# Redesigning a minibinder for ClpS

The surface this binder covers is a mostly helical patch of ClpS, the ATP-dependent Clp protease adapter protein from Moraxellaceae. Methionine, leucine and valine side chains lie there among a few charged ones. The 63-residue binder meets the patch with two helices and the loop between them.

Target sequence: MTNTKMHFLPTFKILPMLPCCHLDNDNEQDTDLLLAPELKTEEPQYFAVVLYNDDYTPMGFVVEVLMDCFQMPMVKALEVMLAVHREGRGVAGVYSRDIAETKSWAVNTAARKAGYPLLALVEPC

Starting binder: MRERISFEFPRKVDGKIYEFSFDIEVDPDDKDMIEFIPEVMRRMRNLSIEEAEKAIELLKELQ

A model of the two together, with the target as the first chain:
Amino acid sequence: MTNTKMHFLPTFKILPMLPCCHLDNDNEQDTDLLLAPELKTEEPQYFAVVLYNDDYTPMGFVVEVLMDCFQMPMVKALEVMLAVHREGRGVAGVYSRDIAETKSWAVNTAARKAGYPLLALVEPC
Amino acid sequence: MRERISFEFPRKVDGKIYEFSFDIEVDPDDKDMIEFIPEVMRRMRNLSIEEAEKAIELLKELQ
Repeated sequence: MTNTKMHFLPTFKILPMLPCCHLDNDNEQDTDLLLAPELKTEEPQYFAVVLYNDDYTPMGFVVEVLMDCFQMPMVKALEVMLAVHREGRGVAGVYSRDIAETKSWAVNTAARKAGYPLLALVEPC
Repeated sequence: MRERISFEFPRKVDGKIYEFSFDIEVDPDDKDMIEFIPEVMRRMRNLSIEEAEKAIELLKELQ
């Protein structure tokens, strides 16, 4: 006798082009199209930890923090460091908000302790 | 002006020992790269040959 219908928020499509925002909207079949189904209000959000280039932080330090704080294999750490160097920024990983903030804090804290201006920021995806 | 730095590693593949070598040309005035090379060499000894080849490619792209 029980039929369960799932009720979900409208779809929100503000940033369709960011690749690091790959976690979906909820899987809702209901549509309130005339009410703009793109009006999803809340999604579980994923956050990128992004490292920014500077002229003072040694390449070795960047690779070390990528391997240690993000548990990256050596080749991946080199790829991210190359992106930071060539493009001015590189994504170290995508996490829930609390984890991304913890990792960003760990990188920035390690950098300042070592005397470098390396900057890690948490950016929504 | 550039200096050639060579990396040599023995590896055991299918019971046979091979000597693998890679090299890279670096600008001797690029102090960051020159100081970075020993760190890369140390870590490459723990990589597979395929990973080491990729690491060298990435180092070359930094220049």

All structures and outcomes here are computed, and none is measured at the bench. Each variant is made from the incumbent, the best design so far, and compared with it. Replacements are always in the binder, and target residues are marked as such.

## Leu47 to Phe

How does an aromatic ring fare in the connecting loop?

Prediction: A large loss. Leu47 rests against target Met74, but with Phe the binder has no reliable placement. The ring may be too bulky for this spot.

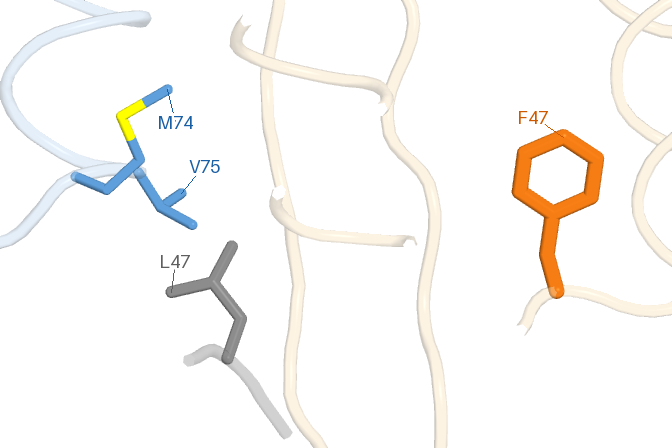
Leu47 to Phe, overlaid on the incumbent near target Met74 and Val75, with the old side chain gray, the new one orange and target residues blue. Each close-up shows one of several predicted models, with close polar atoms joined by dashes; the description keeps to bonds found in a majority of the models.

## Arg43 to Tyr, Lys54 to Asp, Glu61 to Arg

What follows from changing charges on both helices?

Prediction: The variant suffers a large loss. In the incumbent, Arg43 and Glu61 form salt bridges with target Glu64 and Arg86, while Lys54 touches target Val75. The new side chains cannot make those charge pairs, which may explain the uncertain pose, though no single replacement can be blamed.

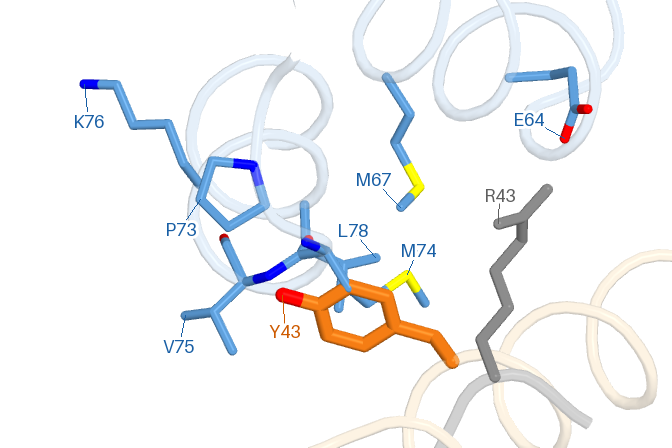
Arg43 to Tyr, overlaid on the incumbent near target Glu64, Met67 and Met74.

## Leu58 to Lys

What does lysine do in the second helix?

Prediction: It brings a large loss. Leu58 lies against target Leu78 and Glu79, whereas the Lys variant finds no dependable pose. Covering that leucine with a nonpolar side chain probably matters more than offering the glutamate a positive charge.

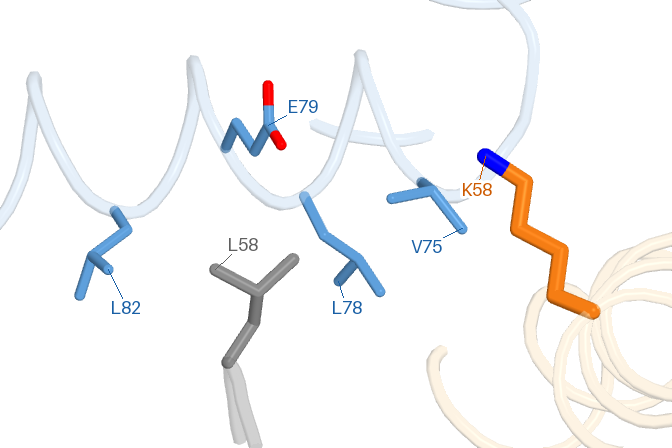
Leu58 to Lys, overlaid on the incumbent near target Leu78 and Glu79.

## Glu35 to Asp

Does shortening this acid in the first helix matter?

Prediction: Yes, it gives a gain, and the variant becomes the incumbent. Neither side chain touches the target consistently, so contacts do not explain the result.

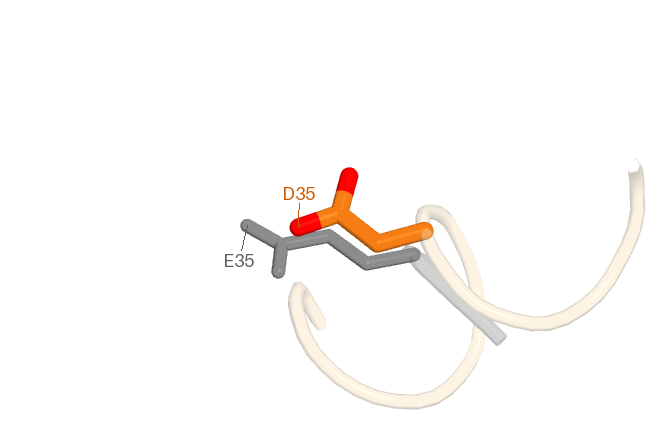
Glu35 to Asp, with no target residue close enough to draw.

## Phe20 to Leu, Val40 to Ile, Ala55 to Val

How do nonpolar replacements in a strand and both helices combine?

Prediction: The result is a large loss. Position 20 makes no steady target contact either way. Ile40 loses valine's contact with target Met74, and Val55 only grazes target Leu78. The binder shifts, separating Arg43 from target Met67 and Glu61 from target Leu82 and Arg86. Altered packing within the binder may be responsible.

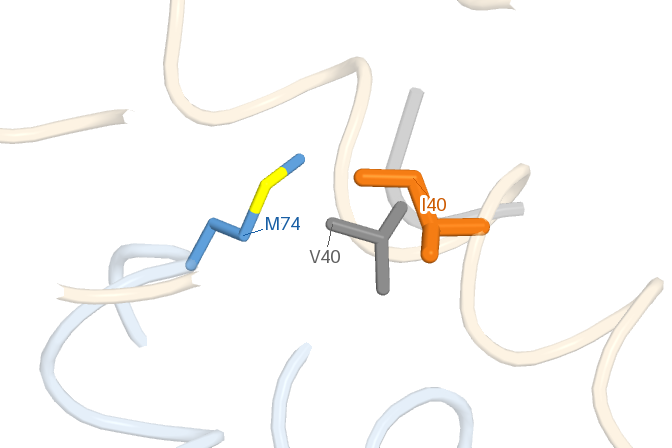
Val40 to Ile beside target Met74.

## Glu39 to Asp

What happens when this first-helix acid is shortened?

Prediction: A loss. Glu39 has no steady target partner, but Asp39 sits close to target Glu64, and the like charges probably repel.

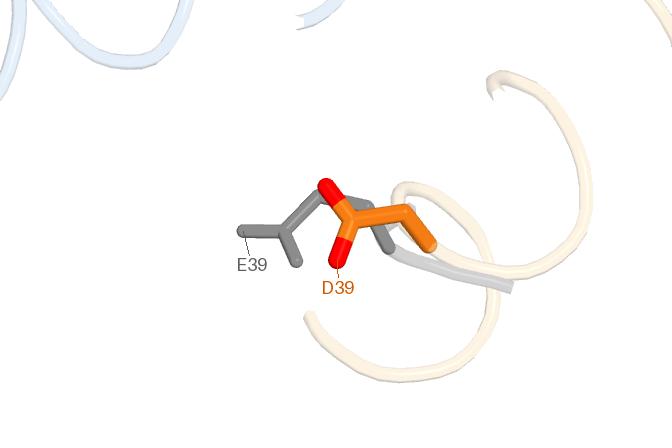
Glu39 to Asp, with no target residue close enough to draw.

## Asp32 to Glu, Glu51 to Asp, Glu61 to Gln

How do these conservative replacements fare together?

Prediction: They add up to a loss. Glu32 keeps the hydrogen bond to the backbone of target Met59 but leaves target Pro58, and binder Met33 loses touch with that methionine. Asp51 still meets target Val75, while Gln61 trades the salt bridge with target Arg86 for a hydrogen bond. The looser fit around position 32 is one possible cause.

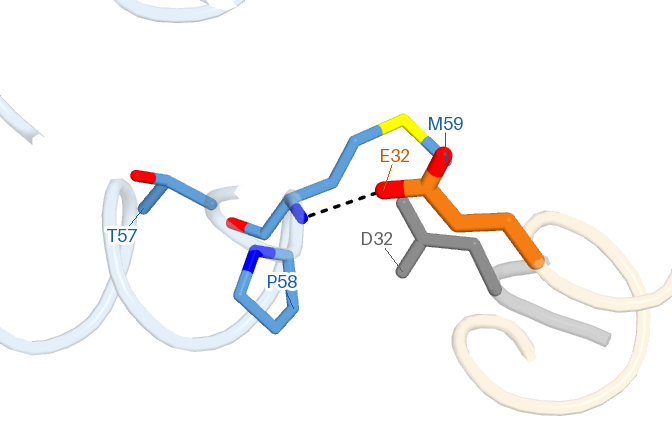
Asp32 to Glu beside target Thr57, Pro58 and Met59.

## Glu51 to Asp, Lys54 to Arg, Glu61 to Gln

What comes of these replacements along the second helix?

Prediction: Essentially no change, so the incumbent stays. Positions 51 and 54 still touch target Val75, and Arg54 adds a salt bridge with target Glu79. Gln61 remains against target Leu82 but has no bond to target Arg86. These effects may offset one another.

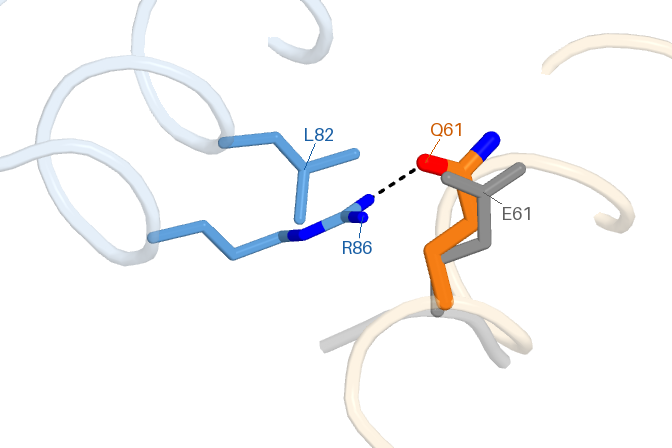
Glu61 to Gln beside target Leu82 and Arg86.

## Lys54 to Leu, Ala55 to Gln

How does the second helix respond at these adjacent positions?

Prediction: With a large loss and no trustworthy pose. In the incumbent, Lys54 touches target Val75, and Ala55 just brushes target Val75 and Leu78. Glutamine may crowd that space, although removing the lysine could also matter.

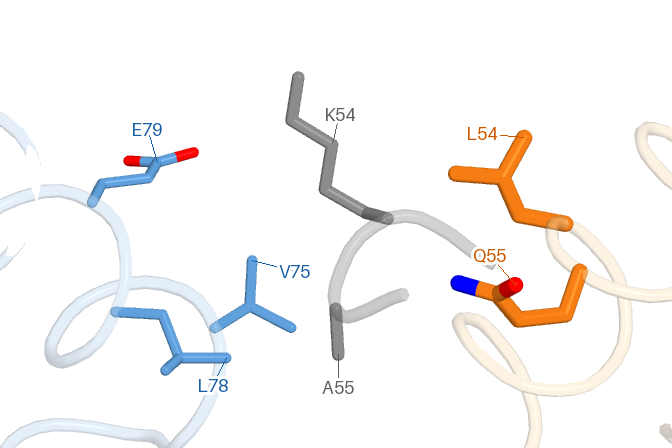
Lys54 to Leu and Ala55 to Gln, overlaid on the incumbent near target Val75, Leu78 and Glu79.

## Arg43 to Lys, Leu47 to Asp, Lys54 to Asp

What is the effect of these replacements in and around the loop?

Prediction: A large loss follows, leaving the binder's placement unresolved. The original side chains cover target Met67, Met74 and Val75. Aspartate is short and charged, so it plausibly makes a poor partner for this nonpolar stretch.

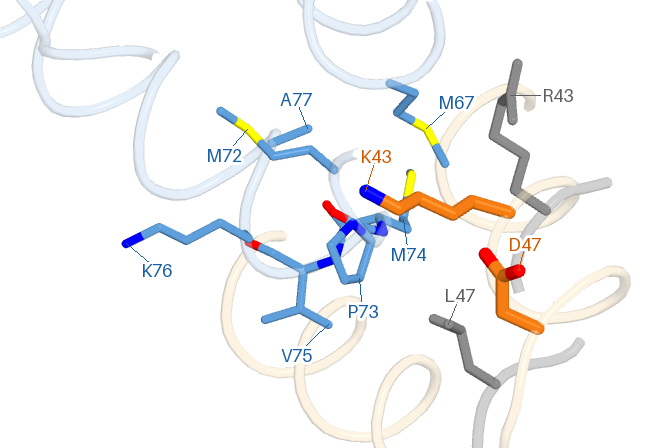
Arg43 to Lys and Leu47 to Asp, overlaid on the incumbent near target Met67, Met74 and Val75.

## Glu51 to Arg, Leu62 to Glu

What do new charges at opposite ends of the second helix do?

Prediction: They produce a large loss, with no settled pose. Glu51 touches target Val75, while Leu62 nestles among target Met59, Met81, Leu82 and His85. Burying an acid there is probably costly, but its effect is not separated from that of Arg51.

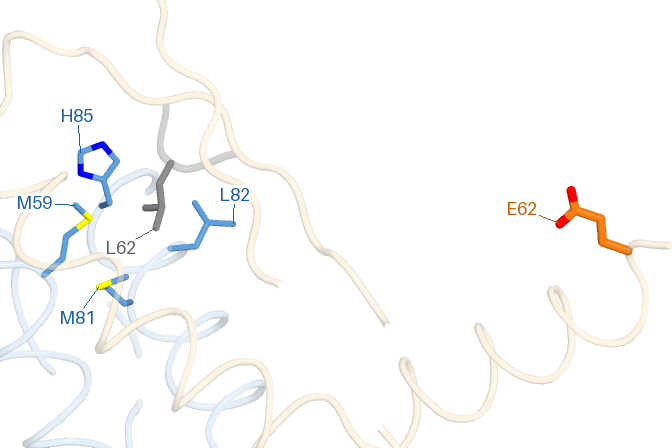
Leu62 to Glu, overlaid on the incumbent near target Met59, Met81, Leu82 and His85.

## Met33 to Lys, Leu58 to Lys

How does a lysine on each helix fare?

Prediction: This is a large loss. The contacts of Met33 with target Met59 and of Leu58 with target Leu78 and Glu79 give way to an uncertain pose. Lys58 has that effect alone, so the variant says little about Lys33.

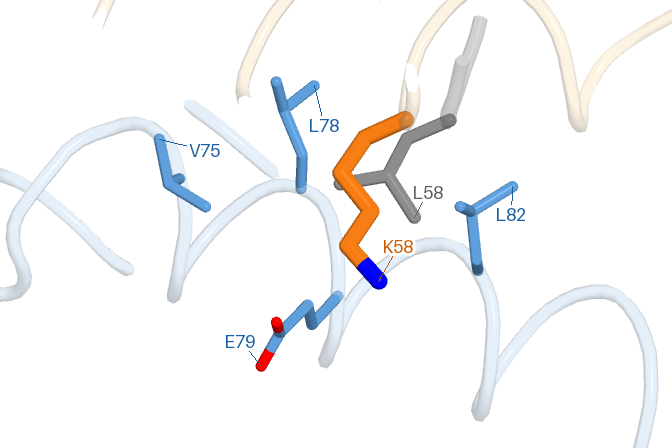
Leu58 to Lys near target Leu78, Glu79 and Leu82.

## Asp32 to Phe, Phe36 to Ile, Glu61 to Tyr

What happens when one ring is removed and others are added?

Prediction: The loss is large, and no reliable pose emerges. In the incumbent, Phe36 fits among target Met59, Gly60, Val63, Leu78 and Met81, a space isoleucine may fill poorly. The variant also gives up Asp32's hydrogen bond and Glu61's salt bridge, so the cause is unclear.

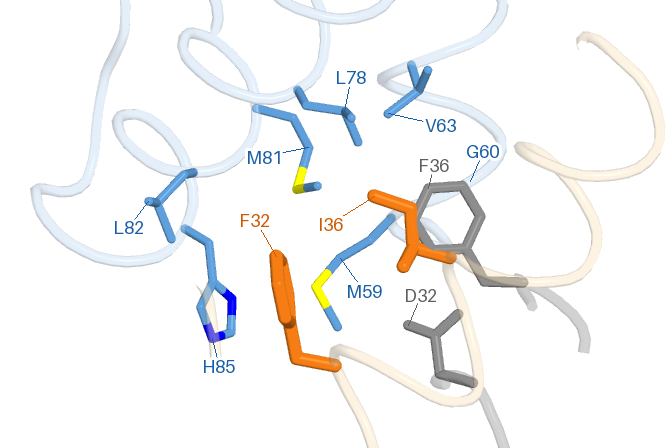
Asp32 to Phe and Phe36 to Ile near target Met59, Val63 and Met81.

## Phe36 to Tyr, Val40 to Leu, Leu58 to Asn

How do these replacements across both helices fare?

Prediction: They cause a large loss, with the binder's position in doubt. Phe36 and Leu58 both meet target Leu78, and Val40 touches target Met74. A hydroxyl and an amide may lack hydrogen-bond partners on this surface, and Leu40 could also disturb the fit.

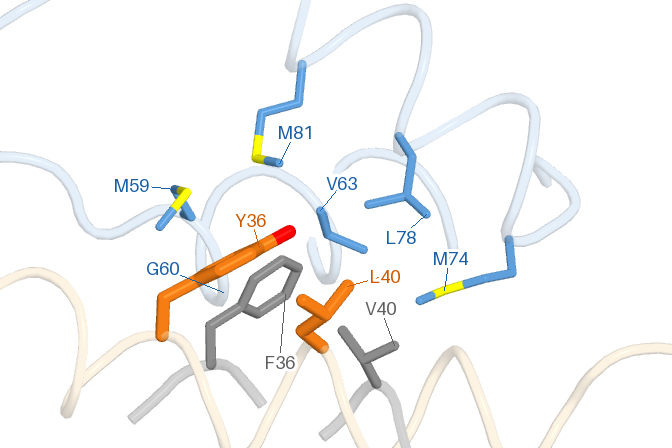
Phe36 to Tyr and Val40 to Leu, overlaid on the incumbent near target Met59, Met74 and Leu78.

## Asp32 to Met, Leu58 to Asn

What if one helix becomes less polar and the other more so?

Prediction: A large loss results, without a credible pose. Methionine cannot reproduce Asp32's hydrogen bond to the backbone of target Met59, and asparagine offers target Leu78 less nonpolar surface than leucine does. Either could account for it.

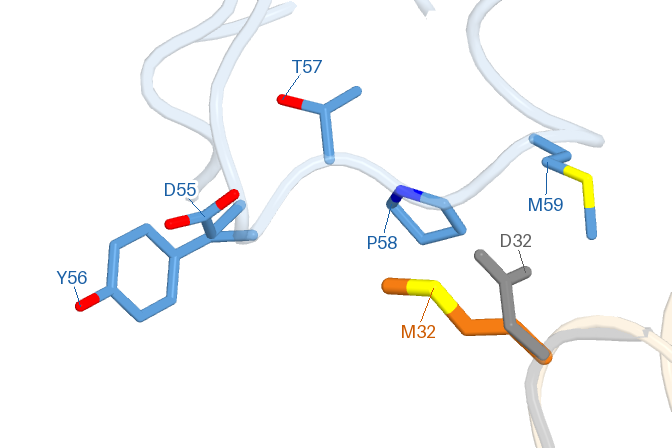
Asp32 to Met, overlaid on the incumbent near target Pro58 and Met59.

## Lys54 to Arg, Glu61 to Gln

How does this pair fare with Glu51 left in place?

Prediction: It yields a gain and becomes the incumbent. Arg54 keeps the contact with target Val75 and adds a salt bridge to target Glu79. Gln61 stays against target Leu82 and replaces the salt bridge to target Arg86 with a hydrogen bond. The credit belongs to the pair. Since the same pair with Asp51 brings no change, Asp51 appears to cancel the benefit.

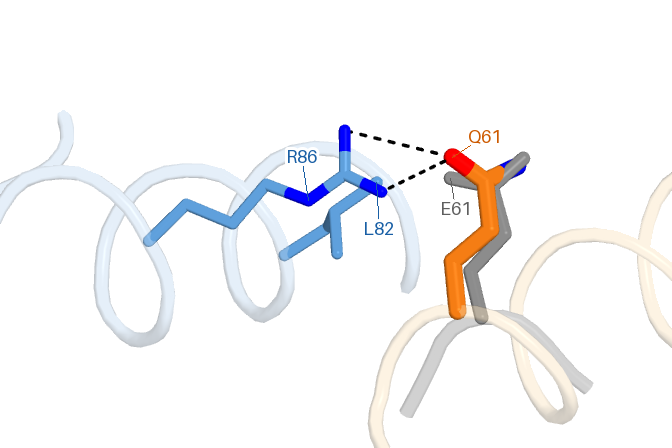
Glu61 to Gln beside target Leu82 and Arg86.

## Asp32 to Glu, Glu53 to Lys

What comes of a longer acid and a reversed charge?

Prediction: The variant shows a loss. Position 53 has no steady target contact before or after. Glu32 again keeps its hydrogen bond but leaves target Pro58, while binder Met33 parts from target Met59. The repeated pattern suggests that the shorter aspartate fits better, though Glu32 is never tested alone.

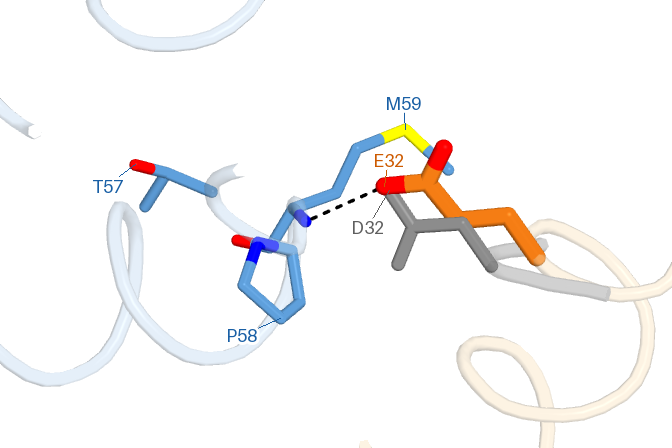
Asp32 to Glu beside target Thr57, Pro58 and Met59.

## Val40 to Ile

What does one extra carbon do in the first helix?

Prediction: It leads to a loss. Ile40 reaches target Leu78 as well as Met74, but the binder shifts. Although Leu58 picks up target Leu82, Phe36 loses target Leu78, Arg43 loses target Met67, and Leu62 loses target Met81. The added bulk seems to unseat the surrounding contacts.

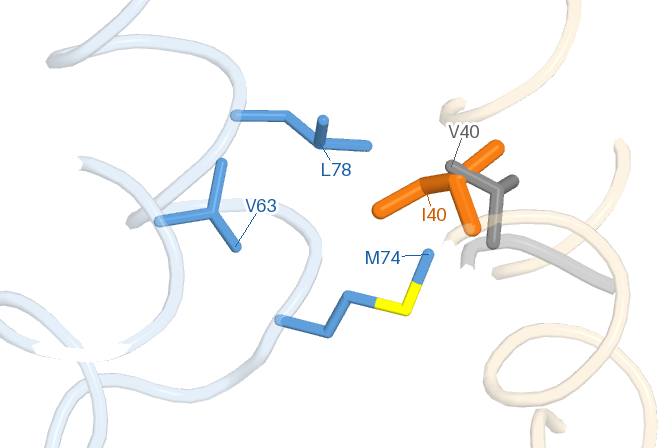
Val40 to Ile beside target Val63, Met74 and Leu78.

## Met1 to His, Met33 to Lys, Ile49 to Leu

How do replacements at the chain's start and in both helices combine?

Prediction: They deliver a gain, making this variant the incumbent. Positions 1 and 49 have no steady target contact either way, and Lys33 touches target Met59 as methionine does. Arg54 now also leans against target Glu79, and Leu58 reaches target Leu82. Meanwhile Val40, Arg43 and Gln61 lose touch with target Met74, Met67 and Leu82, respectively. These mixed changes do not clearly explain the gain or single out a replacement.

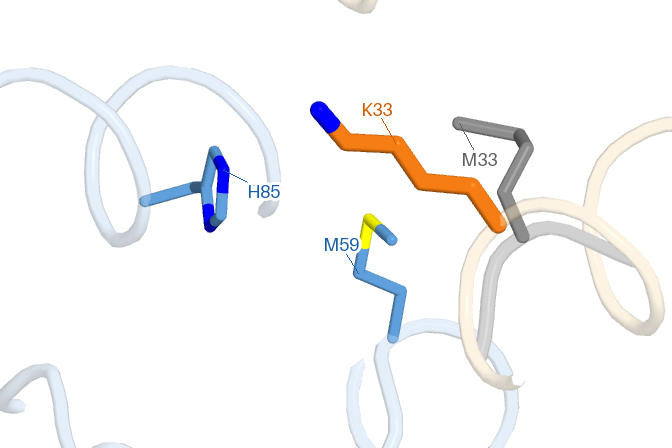
Met33 to Lys beside target Met59 and His85.

## The resulting design

The best design overall carries Met1 to His, Met33 to Lys, Glu35 to Asp, Ile49 to Leu, Lys54 to Arg and Glu61 to Gln. It shows a large predicted gain over the start, and its interface is modelled with confidence.

Final binder: HRERISFEFPRKVDGKIYEFSFDIEVDPDDKDKIDFIPEVMRRMRNLSLEEAERAIELLKQLQ

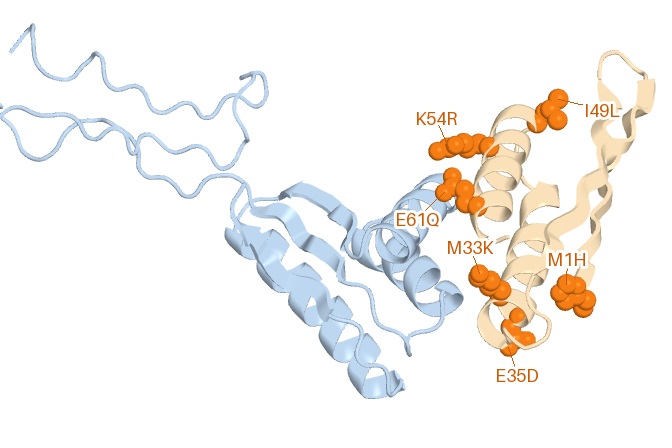
The final complex, with the target pale blue, the binder pale orange and side chains that differ from the start shown as orange spheres.

## What this target wants from a binder

The predictions favor a closely fitted nonpolar center. Binder Phe36 sits among target Met59, Gly60, Val63, Leu78 and Met81. Leu58 covers target Leu78 and Leu82, Leu62 meets target Met59 and Leu82, and Leu47 rests on target Met74. Single replacements support leucine at 47 and 58 and the small valine at 40. The case for Phe36 and Leu62 rests on their contacts and on combined replacements.

Around that center, the predictions favor polar side chains of suitable reach. Binder Asp32 hydrogen-bonds to the backbone of target Met59, while Arg43 and Arg54 pair with target Glu64 and Glu79. Position 33 accommodates lysine against target Met59. Gln61 is favored together with Arg54, though it keeps no steady contact in the final model. Asp35 also helps, without touching the target.

The predictions argue against extra bulk at binder positions 40 and 47, lysine at 58, and aspartate at 39, near target Glu64. Less directly, they disfavor other polar groups in the center, larger side chains at 55, a longer acid at 32 and a shorter one at 51.